Reading the interface of a minibinder for an Enterobacter PEGA domain protein

The target is a PEGA domain-containing protein from an unclassified Enterobacter, possibly one domain of it: MKKLSYNPPSINNNMNRLRQNLMHRLIKLTCAVNIMLITGCASSGYLVQYDSTPQSAMVICNGTQQGYTPLNLYYPKTVIDGSGDLYTQACQAVWASGASENYSQHIDTTRFPDGIKITAQRPDTDGYATDASADYQKKMNDEQIRQQNLQNFNQSMRAMQPKQTYCNQIGTQVFCNTY

The starting design is a 76-residue minibinder: SEDYAPITLGEVKQLLAFFEKNPKKLTSKDDKKGIALLRSMAEEAEKHGSDDPNSTGFLLNEKEVKLVLRLIDKIQ

This is the structural model for those sequences.
Amino acid sequence: MKKLSYNPPSINNNMNRLRQNLMHRLIKLTCAVNIMLITGCASSGYLVQYDSTPQSAMVICNGTQQGYTPLNLYYPKTVIDGSGDLYTQACQAVWASGASENYSQHIDTTRFPDGIKITAQRPDTDGYATDASADYQKKMNDEQIRQQNLQNFNQSMRAMQPKQTYCNQIGTQVFCNTY
Amino acid sequence: SEDYAPITLGEVKQLLAFFEKNPKKLTSKDDKKGIALLRSMAEEAEKHGSDDPNSTGFLLNEKEVKLVLRLIDKIQ
Repeated sequence: MKKLSYNPPSINNNMNRLRQNLMHRLIKLTCAVNIMLITGCASSGYLVQYDSTPQSAMVICNGTQQGYTPLNLYYPKTVIDGSGDLYTQACQAVWASGASENYSQHIDTTRFPDGIKITAQRPDTDGYATDASADYQKKMNDEQIRQQNLQNFNQSMRAMQPKQTYCNQIGTQVFCNTY
Repeated sequence: SEDYAPITLGEVKQLLAFFEKNPKKLTSKDDKKGIALLRSMAEEAEKHGSDDPNSTGFLLNEKEVKLVLRLIDKIQ
């Protein structure tokens, strides 16, 4: 078997990481196979928005970090049962202080056909100032990045603006300025 | 509880962008199913205004994982 000739191209380290994660998860999915009804194609997912108060808590599902709130996760519609009930992963919000709160796992998708937002309220435990400060600092940093991107875009657009010439007639003479 | 295979919106868009530049690599019916799946995910995210590529993810079932892995293997 050719070990050296099978190296993937260096197009994107993200794709190599994704491939390894998916292969690892595929092994777990295959080992837990239970087949009752395998029907149809999953064309779109069901949206669950994981939020928290304060925001910027890490969403951890089955021990795996999923991302900071607000976080959008799409569940495959094939896991919604015939009654429209969806039972999600076991997820929790974890704040910088270590405070945590579990998310409810049961969703009645018939009441919320376009998706649902579930918000974890931080428990009344020590560390609130830390957790509120982490949220504030992340939001300030994100806003600074957004303002920088807008400034760079505006500078590019100004460089593309055509120069304009304005002319005034004063008596029999015409005076022109270009800006 | 249940295990899912996550893929981020950023990864979905990277795959779509690659195969838009390399459409000849889509040679099988399963390749086209995988592309259709990725497009439907990106369209669903746009419909809900979920445009942050790192704050939006999709949980894949076994069939979907196989389709995506087939596409990733064609990048090599």

The site has two main parts. A target helix presents Met15, Leu18, Leu22 and Leu26 to the binder's first and third helices, while a target strand carrying Asn72 and Tyr74 pairs, backbone to backbone, with a short binder strand. All structures and binding effects here come from computation, not measurement.

Each trial modifies the incumbent, meaning the best design so far, and is judged against it. Below, target residues are labelled as such, and all others belong to the binder.

Trial 1 examines Leu59 to Ile. Just past the binder strand, the leucine rests against target Tyr74 and Tyr75 and shares a backbone hydrogen bond with the former. Predicted binding is diminished. Isoleucine keeps that bond but packs against target Tyr75 and Pro76, which Tyr4 no longer reaches, and Asp3 loses its salt bridge to target Arg25. Branching nearer the backbone may unsettle the binder's N-terminal loop.

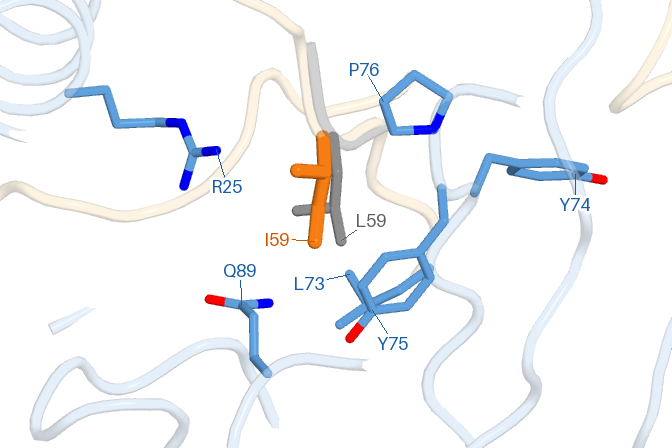
Leu59 to Ile near target Tyr74, Tyr75 and Pro76, with the old side chain gray, the new one orange and target residues blue. Dashes in these pictures mark polar contacts in a single prediction; the description keeps to bonds found in a majority of the models.

Trial 2 changes Ser40 to Ala in the second helix, where the serine hydrogen-bonds to the backbone of target Ser43. Modelled engagement persists about unchanged, and the incumbent stays. Alanine makes no steady contact, while Ser50 gains a hydrogen bond to target Tyr74, so the original bond seems dispensable or compensated.

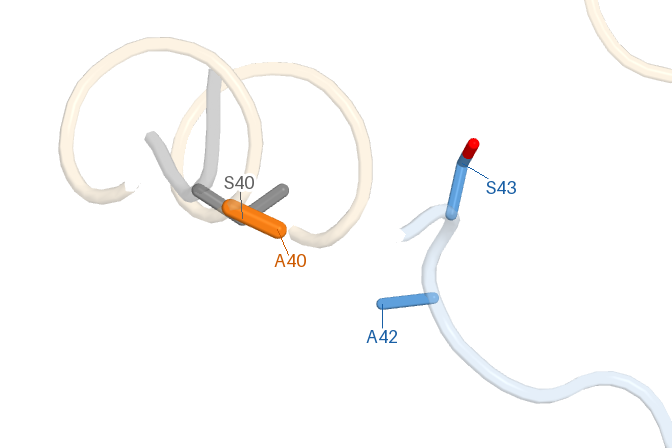
Ser40 to Ala beside target Ala42 and Ser43.

Trial 3 takes Leu15 to Phe, at a first-helix position touching target Met15. This leaves predicted affinity much as it is and is not kept. The ring reaches target Met15 and Leu18, but Glu11 and Gln14 lose contact with that methionine, suggesting an even trade.

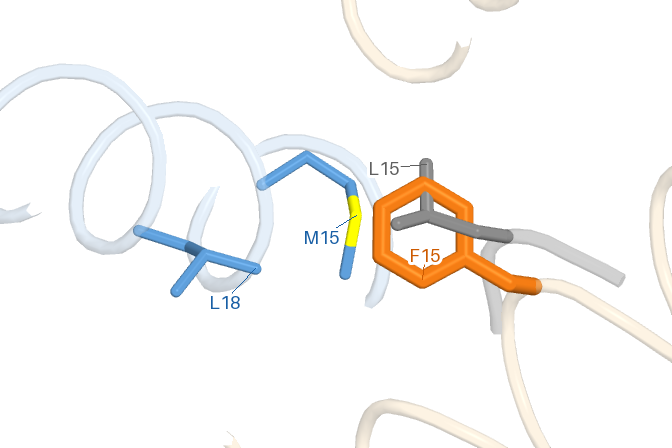
Leu15 to Phe beside target Met15 and Leu18.

Trial 4 changes Thr56 to Leu in the strand, where threonine lies against target Asn72 and Tyr74. The substitution is a large loss for predicted binding. The binder can no longer be placed reliably, so there are no contacts to interpret. Threonine's small, beta-branched side chain favors strands, and leucine may support this pairing poorly.

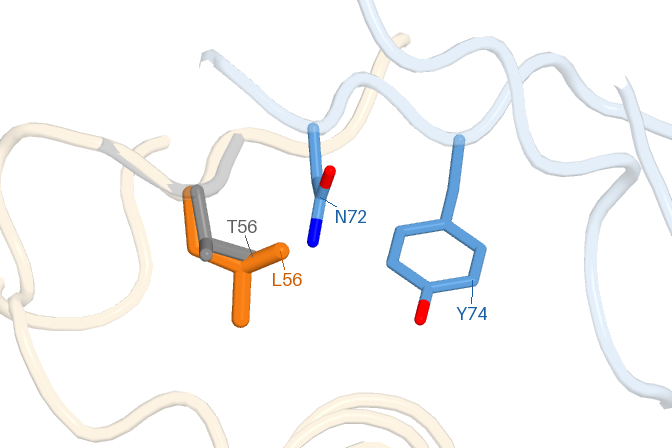
Thr56 to Leu with target Asn72 and Tyr74.

Trial 5 makes Leu69 to Met in the third helix, where leucine meets target Arg19, Leu22 and Met23. The model suggests little effect on recognition, and the incumbent stands. Methionine retains target Leu22 and Met23, so another hydrophobic side chain of similar size apparently suffices.

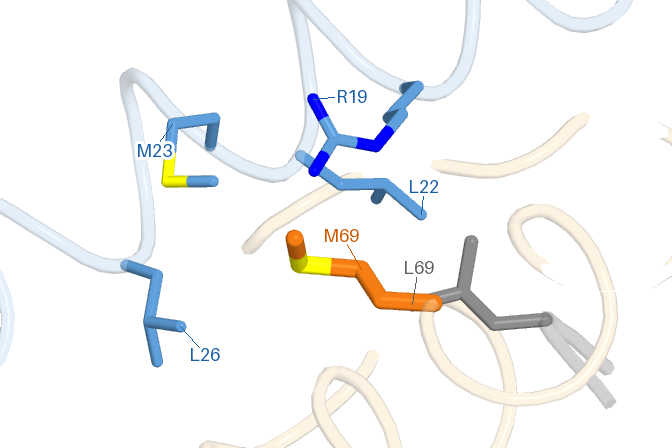
Leu69 to Met among target Arg19, Leu22, Met23 and Leu26.

Trial 6 examines Leu59 to Ala with Glu62 to His. Leu59 touches target Tyr74 and Tyr75, while Glu62, in the third helix, touches target Leu26 and hydrogen-bonds to target Thr30. Computed binding is greatly diminished. Alanine keeps its backbone bond but stops packing against target Tyr74, and histidine exchanges the glutamate's contacts for target Leu29. Either substitution, or both, could be responsible.

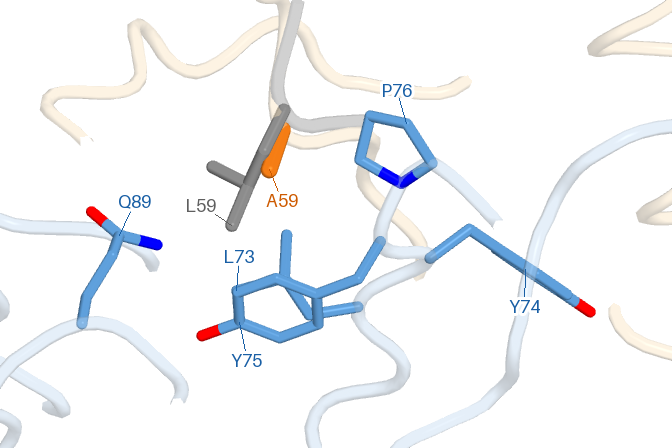
Leu59 to Ala near target Leu73, Tyr74 and Tyr75.

Trial 7 combines Pro6 to Met with Leu59 to Trp. The loop proline only grazes the target, whereas Leu59 sits against target Tyr74 and Tyr75. Predicted engagement wanes sharply. Yet methionine reaches target Gln66, and tryptophan adds target Cys61, Gln66, Leu73 and Gln89. These richer contacts do not explain the result; crowding or lost proline rigidity might.

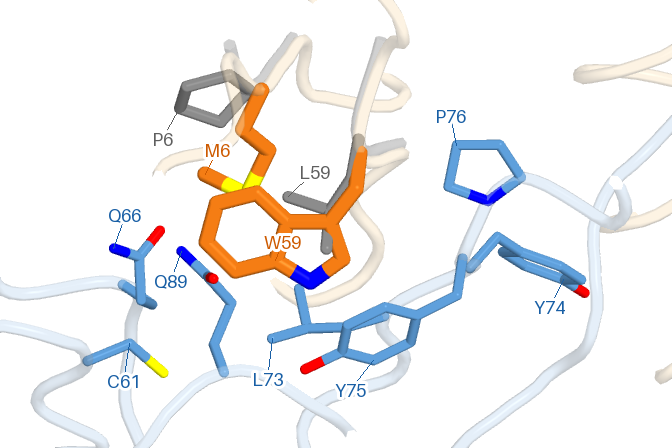
Leu59 to Trp and Pro6 to Met near target Cys61, Gln66, Tyr75 and Gln89.

Trial 8 pairs Asp3 to Asn with Glu44 to Met. Asp3 forms a salt bridge with target Arg25, and Glu44, in the second helix, leans on target Tyr74. The pair leaves expected affinity about level and is set aside. The bridge disappears, methionine adds target Ser44 and Gly45, and the binder shifts, shedding some contacts with the target helix. Gains and losses may cancel.

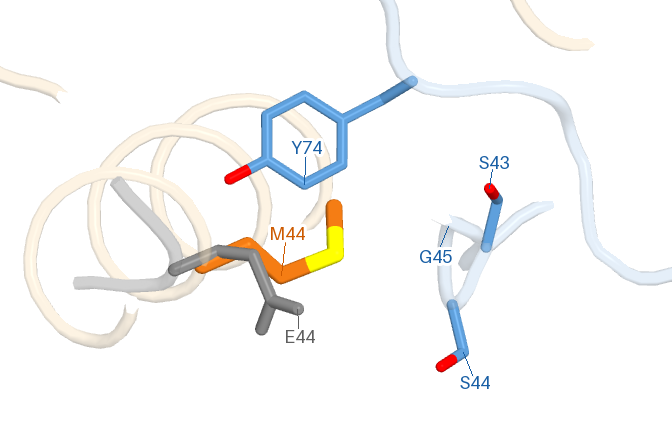
Glu44 to Met near target Ser44, Gly45 and Tyr74.

Trial 9 changes Glu2 to Leu in the N-terminal loop, where the glutamate's backbone hydrogen-bonds to target Asn62. The substitution is roughly binding-neutral in the model and is not adopted. Leucine makes the same bond, which probably depends little on the side chain.

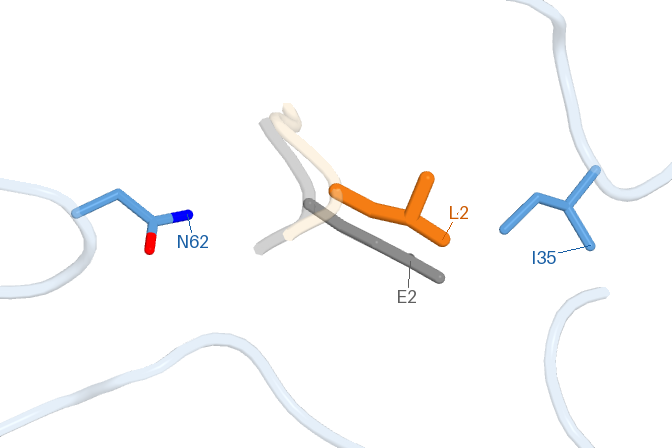
Glu2 to Leu with target Ile35 and Asn62.

Trial 10 joins Gly57 to Lys with Leu59 to Ile. The strand glycine pairs through its backbone with target Asn72 and Tyr74, and Leu59 contacts target Tyr74 and Tyr75. The model suggests enhanced recognition, and this variant becomes the incumbent. Lysine preserves the pairing and adds a hydrogen bond to the backbone of target Gln66, while isoleucine meets target Leu73, Tyr75 and Pro76. Since Ile59 alone fares worse in trial 1, the lysine probably supplies the gain, by itself or in concert with it.

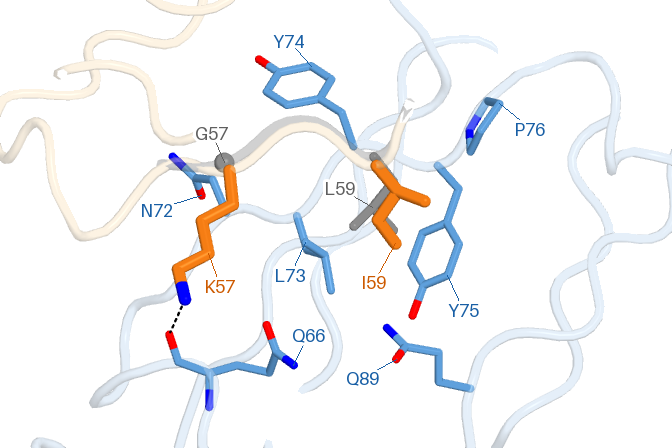
Gly57 to Lys and Leu59 to Ile near target Gln66, Asn72, Tyr74 and Tyr75.

Trial 11 examines Lys66 to Leu and Asp73 to Gln in the third helix. Lys66 touches target Leu26, and Asp73 forms a salt bridge with target Arg19. Predicted binding is essentially unaffected, so neither is kept. The binder repositions, leucine meets target Thr30, and glutamine merely brushes target Met23. New contacts from Ile7 and Glu11 to target Leu22 may offset the lost bridge.

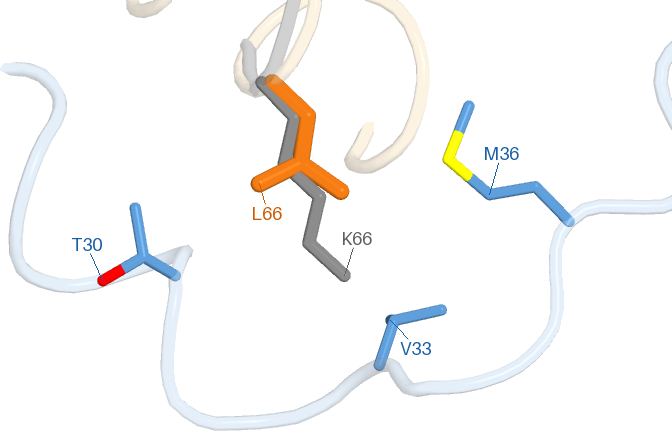
Lys66 to Leu near target Thr30, Val33 and Met36, with the old binder laid onto the new pose.

Trial 12 changes Lys57 to Met, replacing the side chain that bonds to the backbone of target Gln66. Modelled engagement wanes. Methionine retains the strand pairing and lies against target Gln66 and Leu71, but its side chain cannot donate a hydrogen bond. Lysine's charged tip therefore seems to offer something that length alone does not.

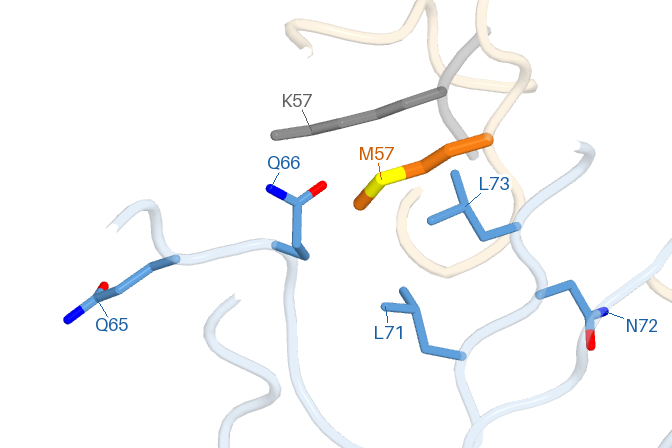
Lys57 to Met near target Gln66, Leu71 and Asn72.

Trial 13 takes Ile59 to Trp, where isoleucine nestles against target Leu73, Tyr75 and Pro76. This weakens predicted affinity. Tryptophan keeps the same partners and backbone bond, so the contacts offer no explanation. Taken with the earlier substitutions here, the result suggests a space suited to a medium-sized aliphatic group.

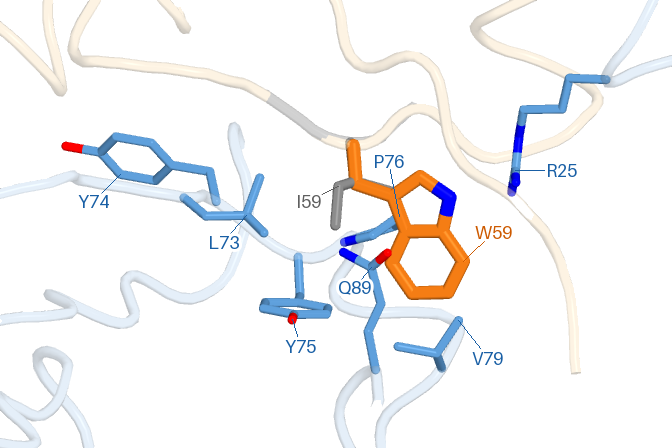
Ile59 to Trp among target Leu73, Tyr75 and Pro76.

Trial 14 combines His48 to Arg with Lys57 to Ser. His48, in the second helix, touches target Leu47 and hydrogen-bonds to target Tyr74, while Lys57 reaches target Gln66. The pair is a loss for computed binding. Arginine packs against target Leu47 and Tyr74 but bonds instead to the backbone of target Asp114, and serine keeps only the strand pairing. Losing the lysine's bond would fit trial 12, though arginine may also contribute.

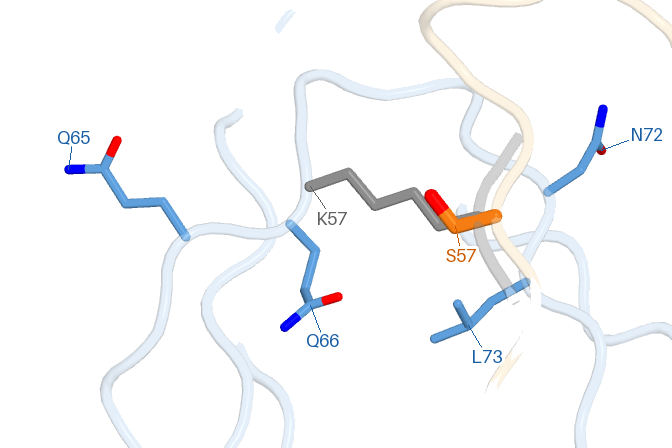
Lys57 to Ser near target Gln65, Gln66 and Asn72.

Trial 15 makes Glu44 to Met alone. In the incumbent, the glutamate touches target Ser44 and Tyr74, and its backbone hydrogen-bonds to that tyrosine. The model suggests enhanced recognition, and the substitution is carried forward. Methionine holds these contacts and adds target Gly45, perhaps because an uncharged chain is easier to bury here. In trial 8, the accompanying substitution or the different background may mask this benefit.

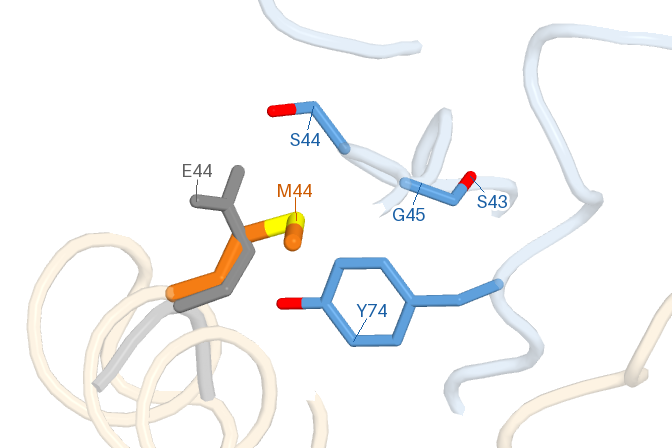
Glu44 to Met beside target Ser43, Ser44, Gly45 and Tyr74.

Trial 16 examines Ile7 to Phe, at a loop position resting on target Leu18. Expected binding is largely unaffected, and the incumbent remains. The ring touches the same leucine and finds no new partner, so extra bulk seems to buy little.

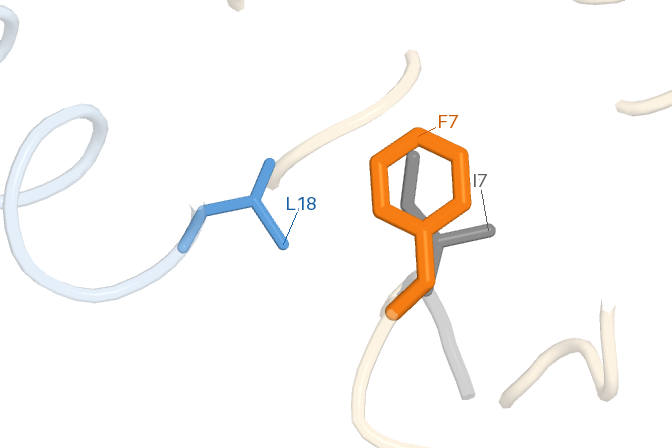
Ile7 to Phe beside target Leu18.

Trial 17 changes Phe58 to Lys in the strand, where the ring lies against target Tyr74. Predicted engagement falls steeply. Lysine still touches that tyrosine, but the binder shifts, bringing Ile7 and Glu11 onto target Leu22. A flexible, charged chain probably cannot replace the broad nonpolar surface that helps seat the strand.

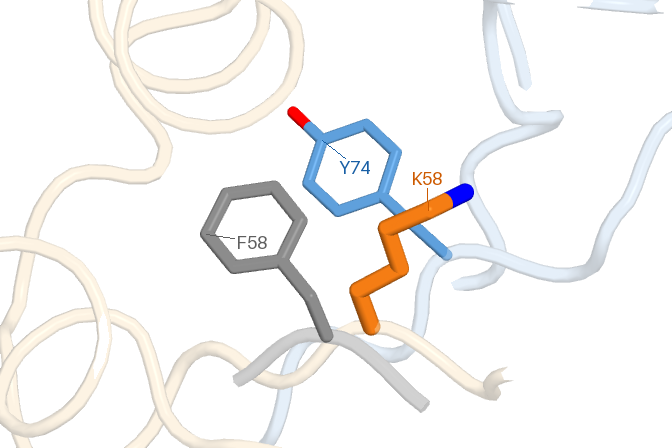
Phe58 to Lys beside target Tyr74.

Trial 18 takes Ser50 to Asn in the loop before the strand, where serine now simply touches target Asn72. This improves predicted affinity and gives a new incumbent. Asparagine hydrogen-bonds to both target Asn72 and Tyr74, and Pro6 settles against target Gln66 and Leu73. The amide, with longer reach and both donor and acceptor groups, likely helps by bridging neighbors on the target strand.

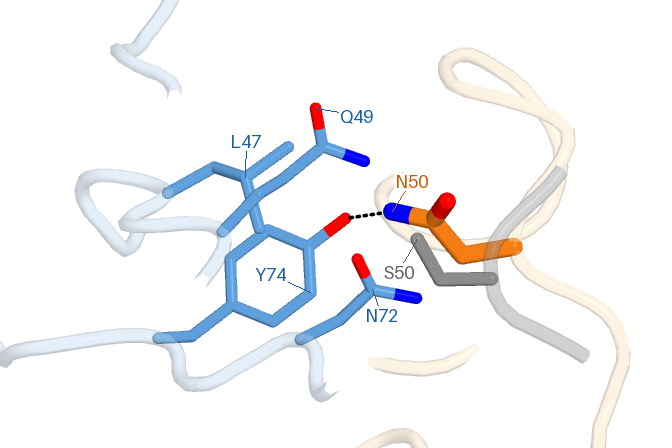
Ser50 to Asn near target Leu47, Gln49, Asn72 and Tyr74.

The best design overall carries Glu44 to Met, Ser50 to Asn, Gly57 to Lys and Leu59 to Ile. It is predicted to bind far better than the start, with a confidently modelled interface. Its sequence is: SEDYAPITLGEVKQLLAFFEKNPKKLTSKDDKKGIALLRSMAEMAEKHGNDDPNSTKFILNEKEVKLVLRLIDKIQ

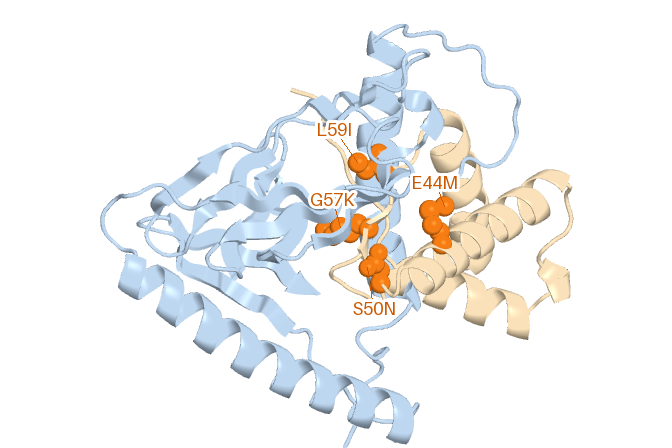
The whole final complex, with the target pale blue, the binder pale orange and side chains that differ from the start as orange spheres.

The predictions favor a binder that pairs residues 55 to 59 with the target strand and builds around target Asn72 and Tyr74. They prefer threonine at 56, a long hydrogen-bond donor such as lysine at 57, an aromatic ring at 58 and a medium aliphatic side chain at 59, where isoleucine is carried along without being shown superior to leucine. Nearby, they favor nonpolar methionine at 44 and an amide at 50.

Against the target helix, the modelled interface uses hydrophobic side chains at 7, 15, 65, 68, 69 and 72, although the hydrophobic swaps tried at 7, 15 and 69 bring no clear gain. The predictions argue against leucine at 56, methionine at 57, lysine at 58 and tryptophan at 59, and, less certainly because they come in paired substitutions, against small side chains at 57 and 59.